# Tuning a helical minibinder against an HMA domain-containing protein

The starting design was a 63-residue minibinder with two helices, modelled against an HMA domain-containing protein from Caldimonas brevitalea. All structures and binding outcomes here were computed rather than measured.

Target sequence: MDGLQWVGKTATVMLFVGQSVTTPAFGCGVCVEDKMAATYDHDVVQRAAAQKRLVVFCNVKGVVKPEQMLQAAKSIPGVDADTVRASAQPMALSFALDPGVQTPERAVARVAALLGPTTEVSLIRTLSPR

Starting binder: SEEIRRIIESIIEKYQELEQYKRLRDKYEKEGDKENAKIAETIVERIESYIQILFFELEQLLN

Co-folded model of the target and the binder:
């Protein structure tokens, strides 16, 4: 009736991670899911849905500080500056976006351009209200 | 639909992972291993956040 019925699959994952228990590495710092989770803000997503705006999740690679990611995204037309969230570990970025002003793909490309050629920014997923 | 089914299956899988890491956190806390307990708690919080994303996506498909 709950998740306990899948303990067997859990034990397999545990044994894989457990082989490194003396030096544990539980999370996947570069996984798409972890990058989205690290920049998820429930209030941002709820407000964006109410305003019929998108929430854009971005993968970031390279040498860049969270403040640089925040400032770059805040400057993009259509991005709601108060909604920008950045993470250093894992490196990721998210923001709410007015699709009438800017497309997710172009917003991501503009952020990448502002952060420079040593930084890669790519679109992971867009959450659309409806 | 196929998309709705896939999201639901993902939610179930993530709840299973969540329970595994909660038990691991509790184990490390009981053993006094603060470093590994903190790592497990971070993973728990990340899984919880990702589950919220999946619920959002499901709600949008059902509406």
């Amino acid at each position: 009736m709950d998740g306990l019925q899948w303990v067997g699959k859990t034990a397999t994952v545990m044994l894989f991670v457990g082989q490194s228990v003396t030096t544990p590495a539980f999370g996947c710092g570069v996984c798409v899911e972890d990058k989205m989770a690290a920049t998820y803000d429930h209030d941002v997503v709820q407000r964006a849905a109410a305003q019929k705006r998108l929430v854009v999740f971005c993968n970031v690679k390279g040498v860049v500080k969270p403040e640089q990611m925040l400032q770059a995204a805040k400057s993009i037309p259509g991005v709601d500056a108060d909604t920008v969230r950045a993470s250093a570990q894992p490196m990721a970025l998210s923001f709410a976006l007015d699709p009438g002003v800017q497309t997710p793909e172009r917003a991501v490309a503009r952020v990448a351009a502002l952060l420079g050629p040593t930084t890669e920014v790519s679109l992971i997923r867009t959450l659309s209200p409806r | 639909s196929e998309e709705i089914r896939r999201i639901i299956e993902s939610i179930i899988e993530k709840y299973q992972e969540l329970e595994q890491y909660k038990r691991l956190r509790d184990k490390y806390e009981k053993e006094g291993d603060k470093e590994n307990a903190k790592i497990a708690e971070t993973i728990v919080e990340r899984i919880e956040s990702y589950i919220q994303i999946l619920f959002f996506e499901l709600e949008q498909l059902l509406n």

The binder's second helix made most of the contacts. Near its middle, Ile53 rested against target Met36, Tyr40, Phe57 and Leu127, while Phe56 lay on target Val45, Ala49 and Leu127. Binder Arg46 and Glu57 formed salt bridges with target Asp34 and Arg125, respectively, and Lys14 reached from the first helix to target Glu33.

Each trial changed binder residues in the reference, the best design so far. Changes were carried forward only when a variant became the new reference.

## Trial 1: Gln16→Asn + Glu57→Phe

Gln16, in the first helix, had no lasting target contact. Glu57 paired with target Arg125 and lay against Leu127. The variant was predicted to be far less likely to bind, and no reliable pose emerged. Phenylalanine cannot form a salt bridge, which may explain the loss.

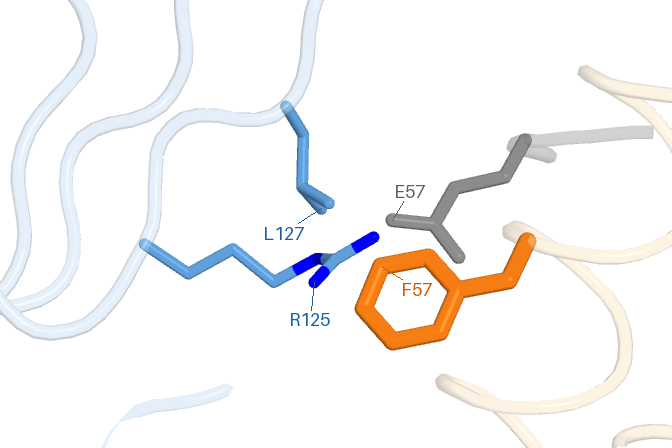
Glu57→Phe beside target Arg125 and Leu127, with the old side chain gray, the new one orange and target residues blue. Here and below, any dashes link polar atoms that lie close in one sampled model; only those that persist from model to model count as bonds in the text.

## Trial 2: Ser49→Ala + Phe55→Gln

Ser49 sat against target Ala37 and Tyr40, while Phe55 had no steady partner on the target. The pair was predicted to be advantageous and became the reference. The binder shifted, with its Ala49 keeping both contacts and Gln55 making none. Alanine favors helices and may suit this nonpolar spot, though neither change was tested alone.

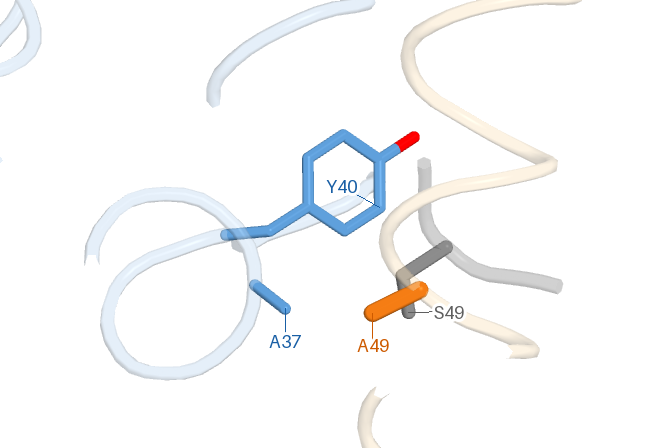
Ser49→Ala with target Ala37 and Tyr40.

## Trial 3: Arg23→Ser + Arg46→Lys

Arg23 made no regular target contact. Arg46 now lay across target Ala37 and Ala38 and hydrogen-bonded to the backbone of Gln89. A large predicted loss followed, with no dependable pose. Lysine retains the charge, so arginine's reach or hydrogen-bonding geometry may have mattered in this reference.

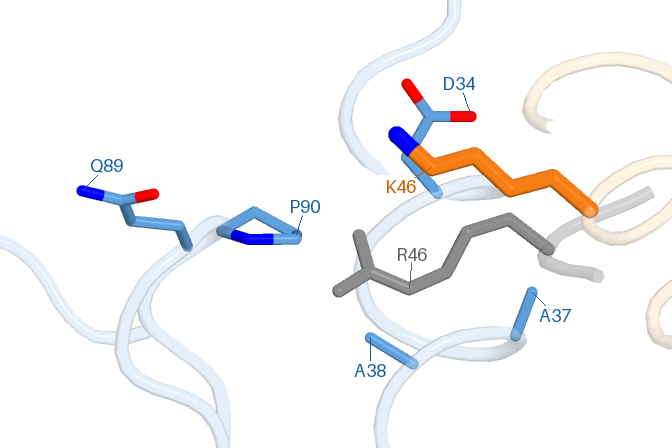
Arg46→Lys near target Asp34, Ala37, Ala38 and Gln89.

## Trial 4: Tyr21→Phe + Tyr50→Phe + Gln52→Ser + Ile53→Met

Tyr21 lay outside the interface. Tyr50 touched target Glu33 and Met36, Gln52 touched target Tyr40, and Ile53 occupied its hydrophobic patch. Together the changes were predicted to impair binding. In a shifted pose, Ser52 still met target Tyr40, but Phe50 lost target Met36 and Met53 lost target Phe57. Looser packing is a plausible cause.

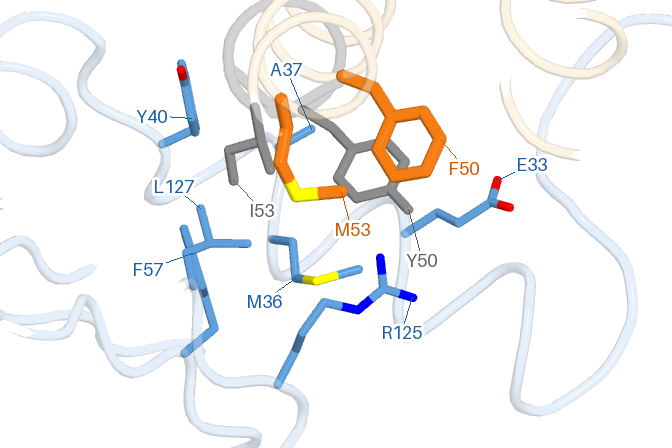
Ile53→Met and Tyr50→Phe with target Glu33, Met36, Tyr40 and Phe57.

## Trial 5: Arg23→Lys + Gln52→Phe

Arg23 had no target partner, and Gln52 leaned on target Tyr40. By the model, this variant was less likely to bind. Phe52 reached target His42 as well as Tyr40, but the binder moved, and its Phe56 traded target Ala49 for Ser128. The bulky ring may have disturbed the neighboring fit.

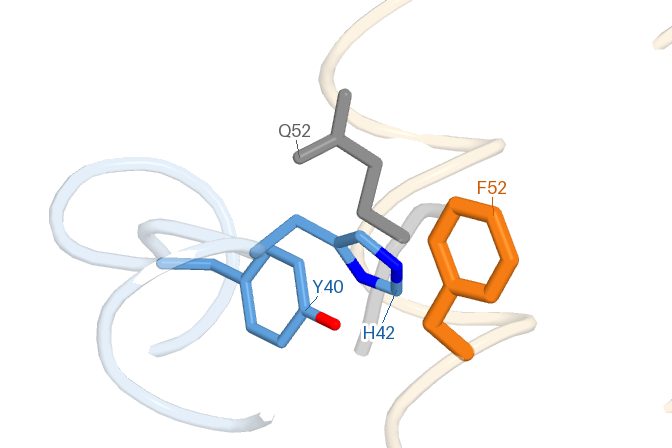
Gln52→Phe against target Tyr40 and His42.

## Trial 6: Ile8→Met + Arg46→Phe

Ile8, in the first helix, did not engage the target, whereas Arg46 covered target Ala37 and Ala38 and bonded to Gln89. The changes were predicted to be very damaging, leaving the binder's placement uncertain. A rigid ring might fit poorly here, and it cannot supply that hydrogen bond.

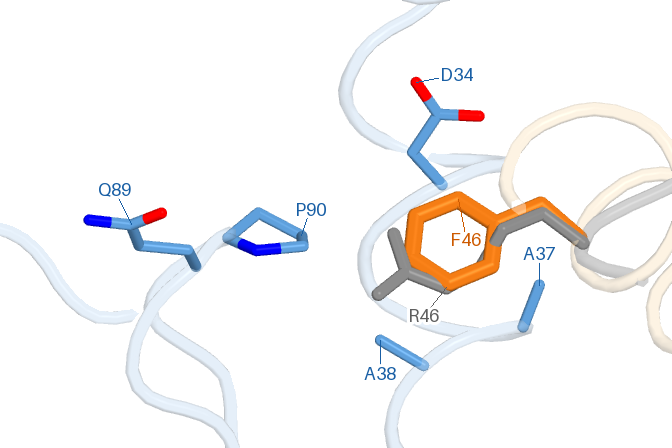
Arg46→Phe, laid onto the earlier design's pose, near target Ala37, Ala38 and Gln89.

## Trial 7: Arg46→Tyr + Gln60→Met

Both residues hydrogen-bonded to target backbone: Arg46 at Gln89, and Gln60 at Arg130, where it also lay against Pro129. Predicted binding fell sharply, and no convincing pose was found. Disturbing polar contacts at both ends of the site could account for this.

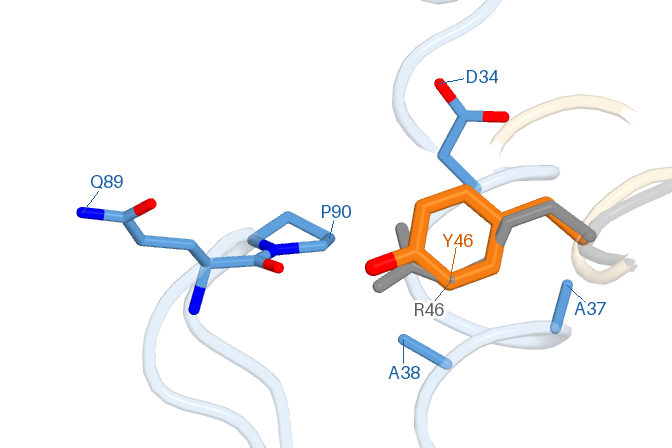
Arg46→Tyr, overlaid on the earlier design's pose, with target Ala37, Ala38 and Gln89.

## Trial 8: Arg46→Leu + Glu48→Lys

Arg46 spanned target Ala37, Ala38 and Gln89, while nearby Glu48 had no stable target contact. This combination was predicted to be very harmful and gave no trustworthy pose. It removed a hydrogen bond and the positive charge near target Asp34, which this reference may have needed.

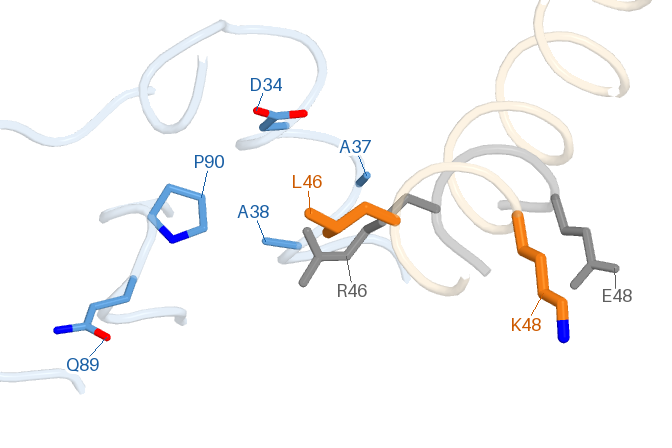
Arg46→Leu and Glu48→Lys, with target Asp34, Ala37, Ala38 and Gln89.

## Trial 9: Gln16→Leu + Ile53→Leu

Gln16 was clear of the target, while Ile53 touched target Met36, Tyr40, Phe57 and Leu127. The changes were predicted to be tolerated, with no clear gain, so the reference stayed. Leu53 kept all those partners despite a shift in pose, suggesting that a branched hydrophobic side chain of equal size can fill the patch.

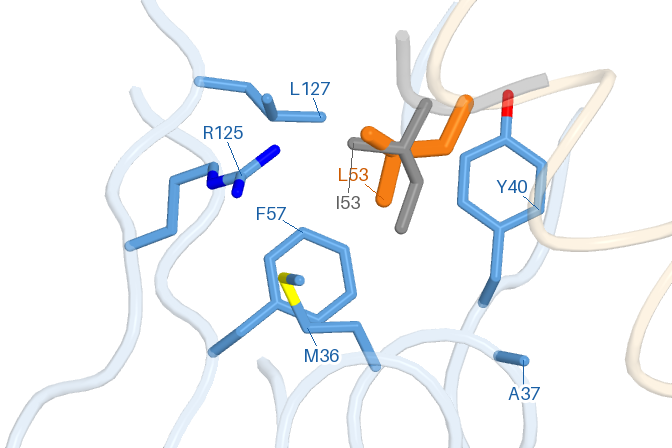
Ile53→Leu among target Met36, Tyr40, Phe57 and Leu127.

## Trial 10: Ala49→Gly + Glu59→Lys

Binder Ala49 nestled against target Ala37 and Tyr40, and Glu59 had no consistent target contact. The result was a large predicted loss without a credible pose. Glycine removes the contacting methyl group and tends to loosen helices, although the charge reversal may also have contributed.

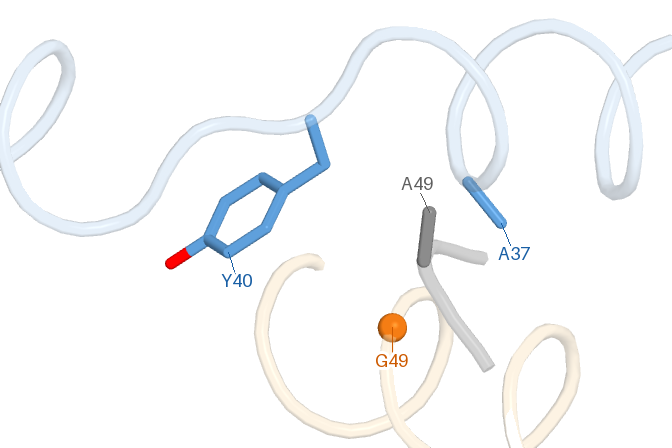
Ala49→Gly beside target Ala37 and Tyr40.

## Trial 11: Ile53→Val + Asn63→Asp

Ile53 filled the central patch, and the terminal Asn63 only grazed target Arg130. The pair was predicted to impair binding severely. The pose moved, Asp63 still only brushed target Arg130, and Val53 retained just target Tyr40. Valine, one carbon smaller, was probably too short to reach the rest.

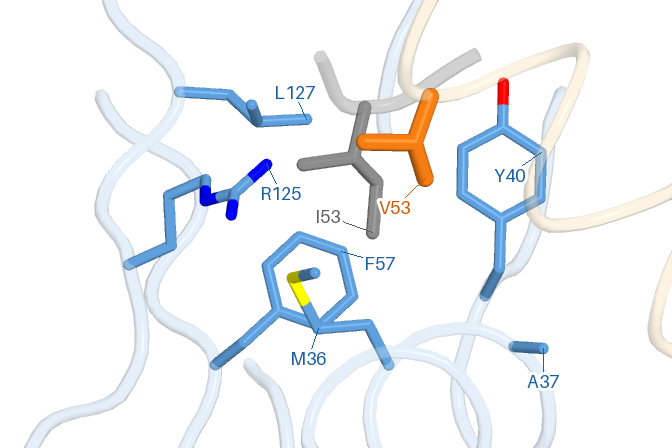
Ile53→Val with target Met36, Tyr40, Phe57 and Leu127.

## Trial 12: Ile43→Lys + Leu61→Ala

Ile43 had touched target Phe26 at the start, but in the reference neither it nor Leu61 held a steady contact. A large predicted gain made this variant the new reference. As the binder resettled, Lys43 formed a salt bridge with target Asp34, Ala61 skimmed target Arg130, and Arg46 left target Ala38. The new charge pair is the likeliest explanation, though its effect was not isolated.

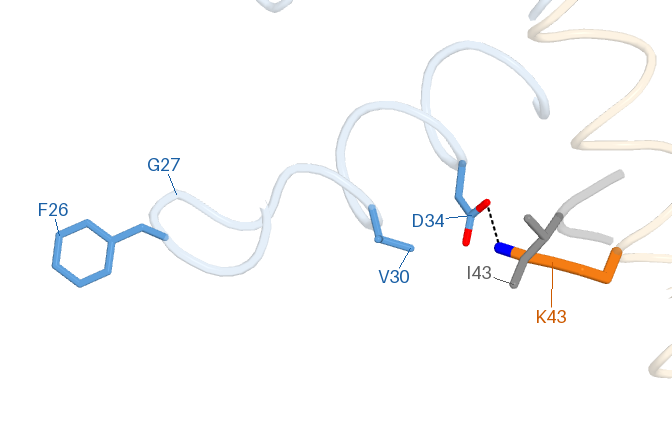
Ile43→Lys near target Phe26, Val30 and Asp34.

## Trial 13: Ile4→Val + Arg46→Leu

Ile4 made no target contact, while Arg46 still touched target Ala37 and bonded to Gln89. The changes were predicted to be harmful. Leu46 settled on target Asp34, Ala37 and Ala38, and binder Gln16 met target Trp6. However, the shifted binder lost Ala49's contact and Gln52's hydrogen bond with target Tyr40, plus Gln60's contact with target Pro129. These losses may have outweighed the new packing.

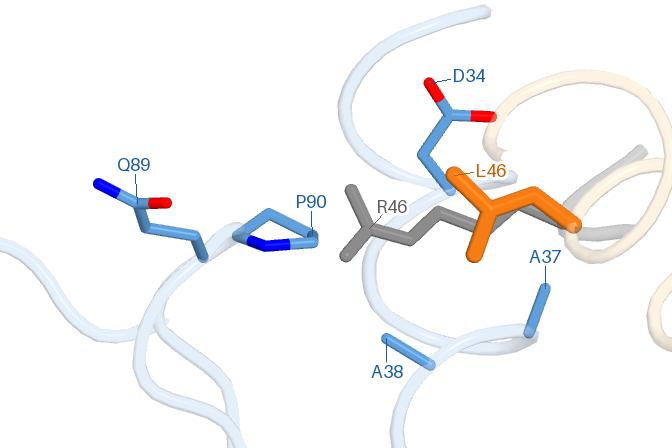
Arg46→Leu against target Asp34, Ala37 and Ala38.

## Trial 14: Tyr15→Glu + Arg46→Leu

Tyr15, in the first helix, had no lasting target contact, and Arg46 met target Ala37 and Gln89. The model rated this variant much less likely to bind. The pose shifted, with Leu46 again on target Asp34, Ala37 and Ala38 and Glu15 off the target. These contacts do not explain the size of the loss.

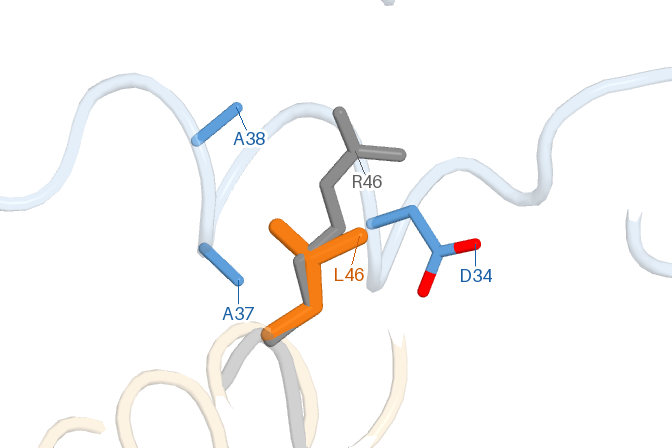
Arg46→Leu, with the old binder laid onto the new pose, beside target Asp34, Ala37 and Ala38.

## Trial 15: Gln52→Lys + Glu57→Trp

Gln52 hydrogen-bonded to target Tyr40, and Glu57 paired with target Arg125. Replacing both was predicted to be highly damaging. Lys52 touched target Tyr40 and His42, and Trp57 spread over target Met36, Arg125 and Leu127, but both polar links vanished. Although Gln60 gained a backbone bond to target Ser128, Tyr50 lost its bond to target Arg125, and Ile53 lost target Phe57 and Leu127. Tryptophan may have crowded the binder out of its seat.

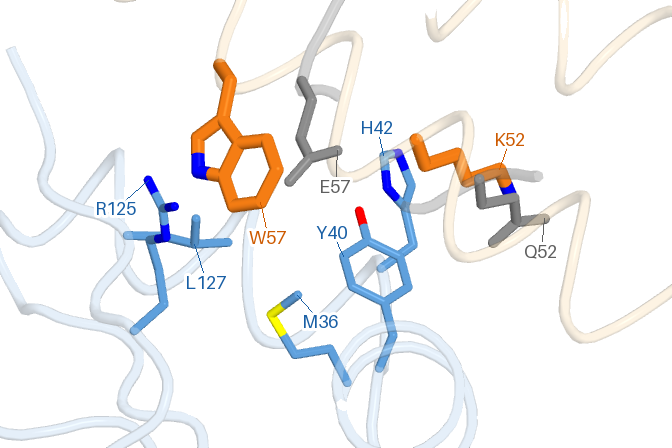
Glu57→Trp and Gln52→Lys with target Met36, Tyr40, His42, Arg125 and Leu127.

## Trial 16: Gln16→Met + Tyr50→Asn

Gln16 was outside the interface. Tyr50 rested on target Glu33 and Met36 and hydrogen-bonded to Arg125. The outcome was a predicted loss. In the altered pose, Asn50 bonded to the backbone of target Glu33 but reached neither Met36 nor Arg125, and Ile53 lost target Phe57. Asparagine seems too short to replace tyrosine here.

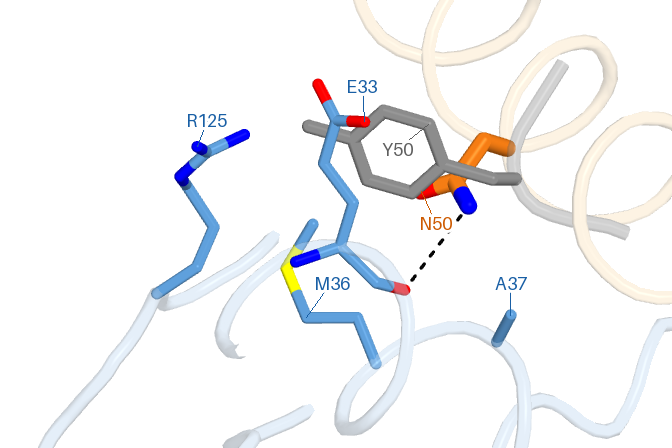
Tyr50→Asn near target Glu33, Met36 and Arg125.

## Trial 17: Arg46→Asn + Glu57→Arg

Arg46 contacted target Ala37 and Gln89, and Glu57 held its salt bridge to target Arg125. The changes were predicted to impair binding greatly, and no pose could be assigned with confidence. Arg57 would be expected to repel target Arg125, while Asn46 probably lacked arginine's reach.

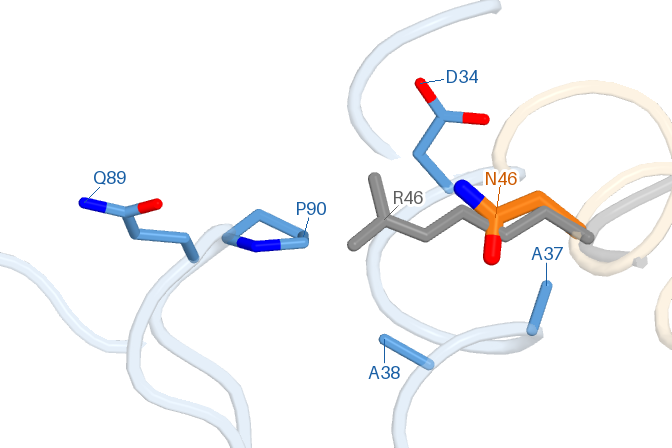
Arg46→Asn, placed on the earlier design's pose, near target Asp34, Ala37 and Gln89.

## Trial 18: Ser10→Ala + Tyr15→Glu + Arg46→Leu + Glu48→Lys

Of these residues, only Arg46 steadily touched the target, at Ala37 and Gln89. The combination was predicted to be helpful and became the reference. The pose shifted and Leu46 covered target Asp34, Ala37 and Ala38, while the other three stayed off the target.

Leu46 had made the same contacts in trials 13 and 14, so these alone cannot explain the gain. Adding Ala10 and Lys48 reversed trial 14's outcome, perhaps by stabilizing the helices or offsetting Glu15's charge. Unlike in trial 8, Lys43 was also present to pair with target Asp34.

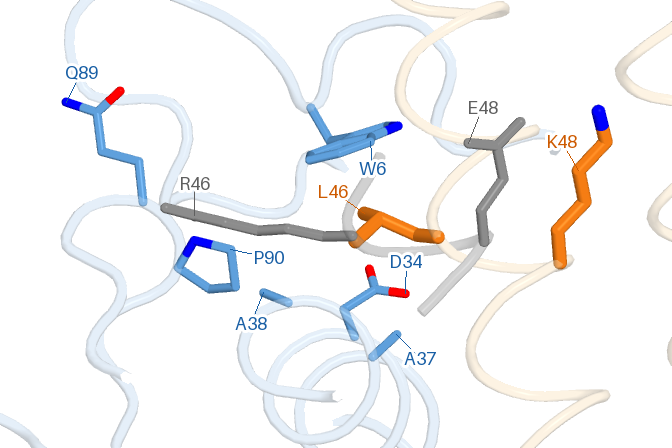
Arg46→Leu and Glu48→Lys, with target Trp6, Asp34, Ala37, Ala38 and Gln89.

## The final design and what the target favors

The best design came from trial 18 and also carried the changes from trials 2 and 12. It had a confidently modelled interface and was predicted to be far more likely to bind than the start.

Final binder: SEEIRRIIEAIIEKEQELEQYKRLRDKYEKEGDKENAKIAETKVELIKAYIQILQFELEQALN

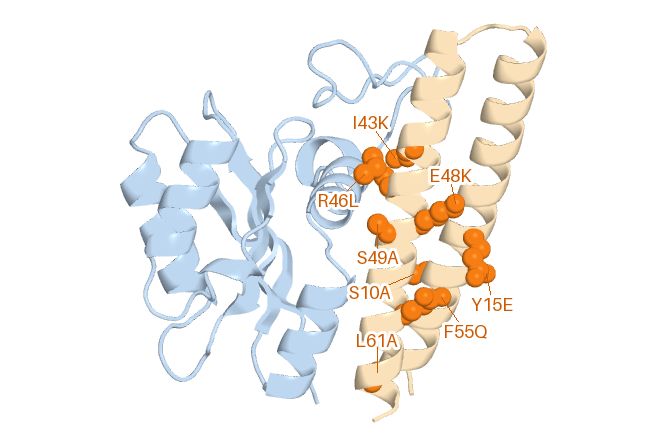
The final complex, with the target pale blue, the binder pale orange and side chains that differ from the start as orange spheres.

The predictions favor a helix with a closely fitted hydrophobic center. Binder position 53 suits isoleucine or leucine against target Met36, Tyr40, Phe57 and Leu127, with Phe56 covering target Val45, Ala49 and Leu127. Alanine at binder position 49 fits against target Ala37 and Tyr40, and Tyr50 spans target Glu33, Met36 and Arg125.

Around that center, they favor complementary charges: Lys43 with target Asp34, Glu57 with target Arg125, Lys14 with target Glu33 and, in the final pose, Glu3 with target Arg130. Glutamines suit binder positions 52 and 60, beside target Tyr40 and Arg130. Position 46 depends on context: arginine was preferred until leucine arrived with the right companion changes.

The predictions argue against valine or methionine at binder position 53, glycine at 49, phenylalanine or lysine at 52, and replacing Tyr50 or Glu57, bearing in mind that each of these was tested alongside other changes.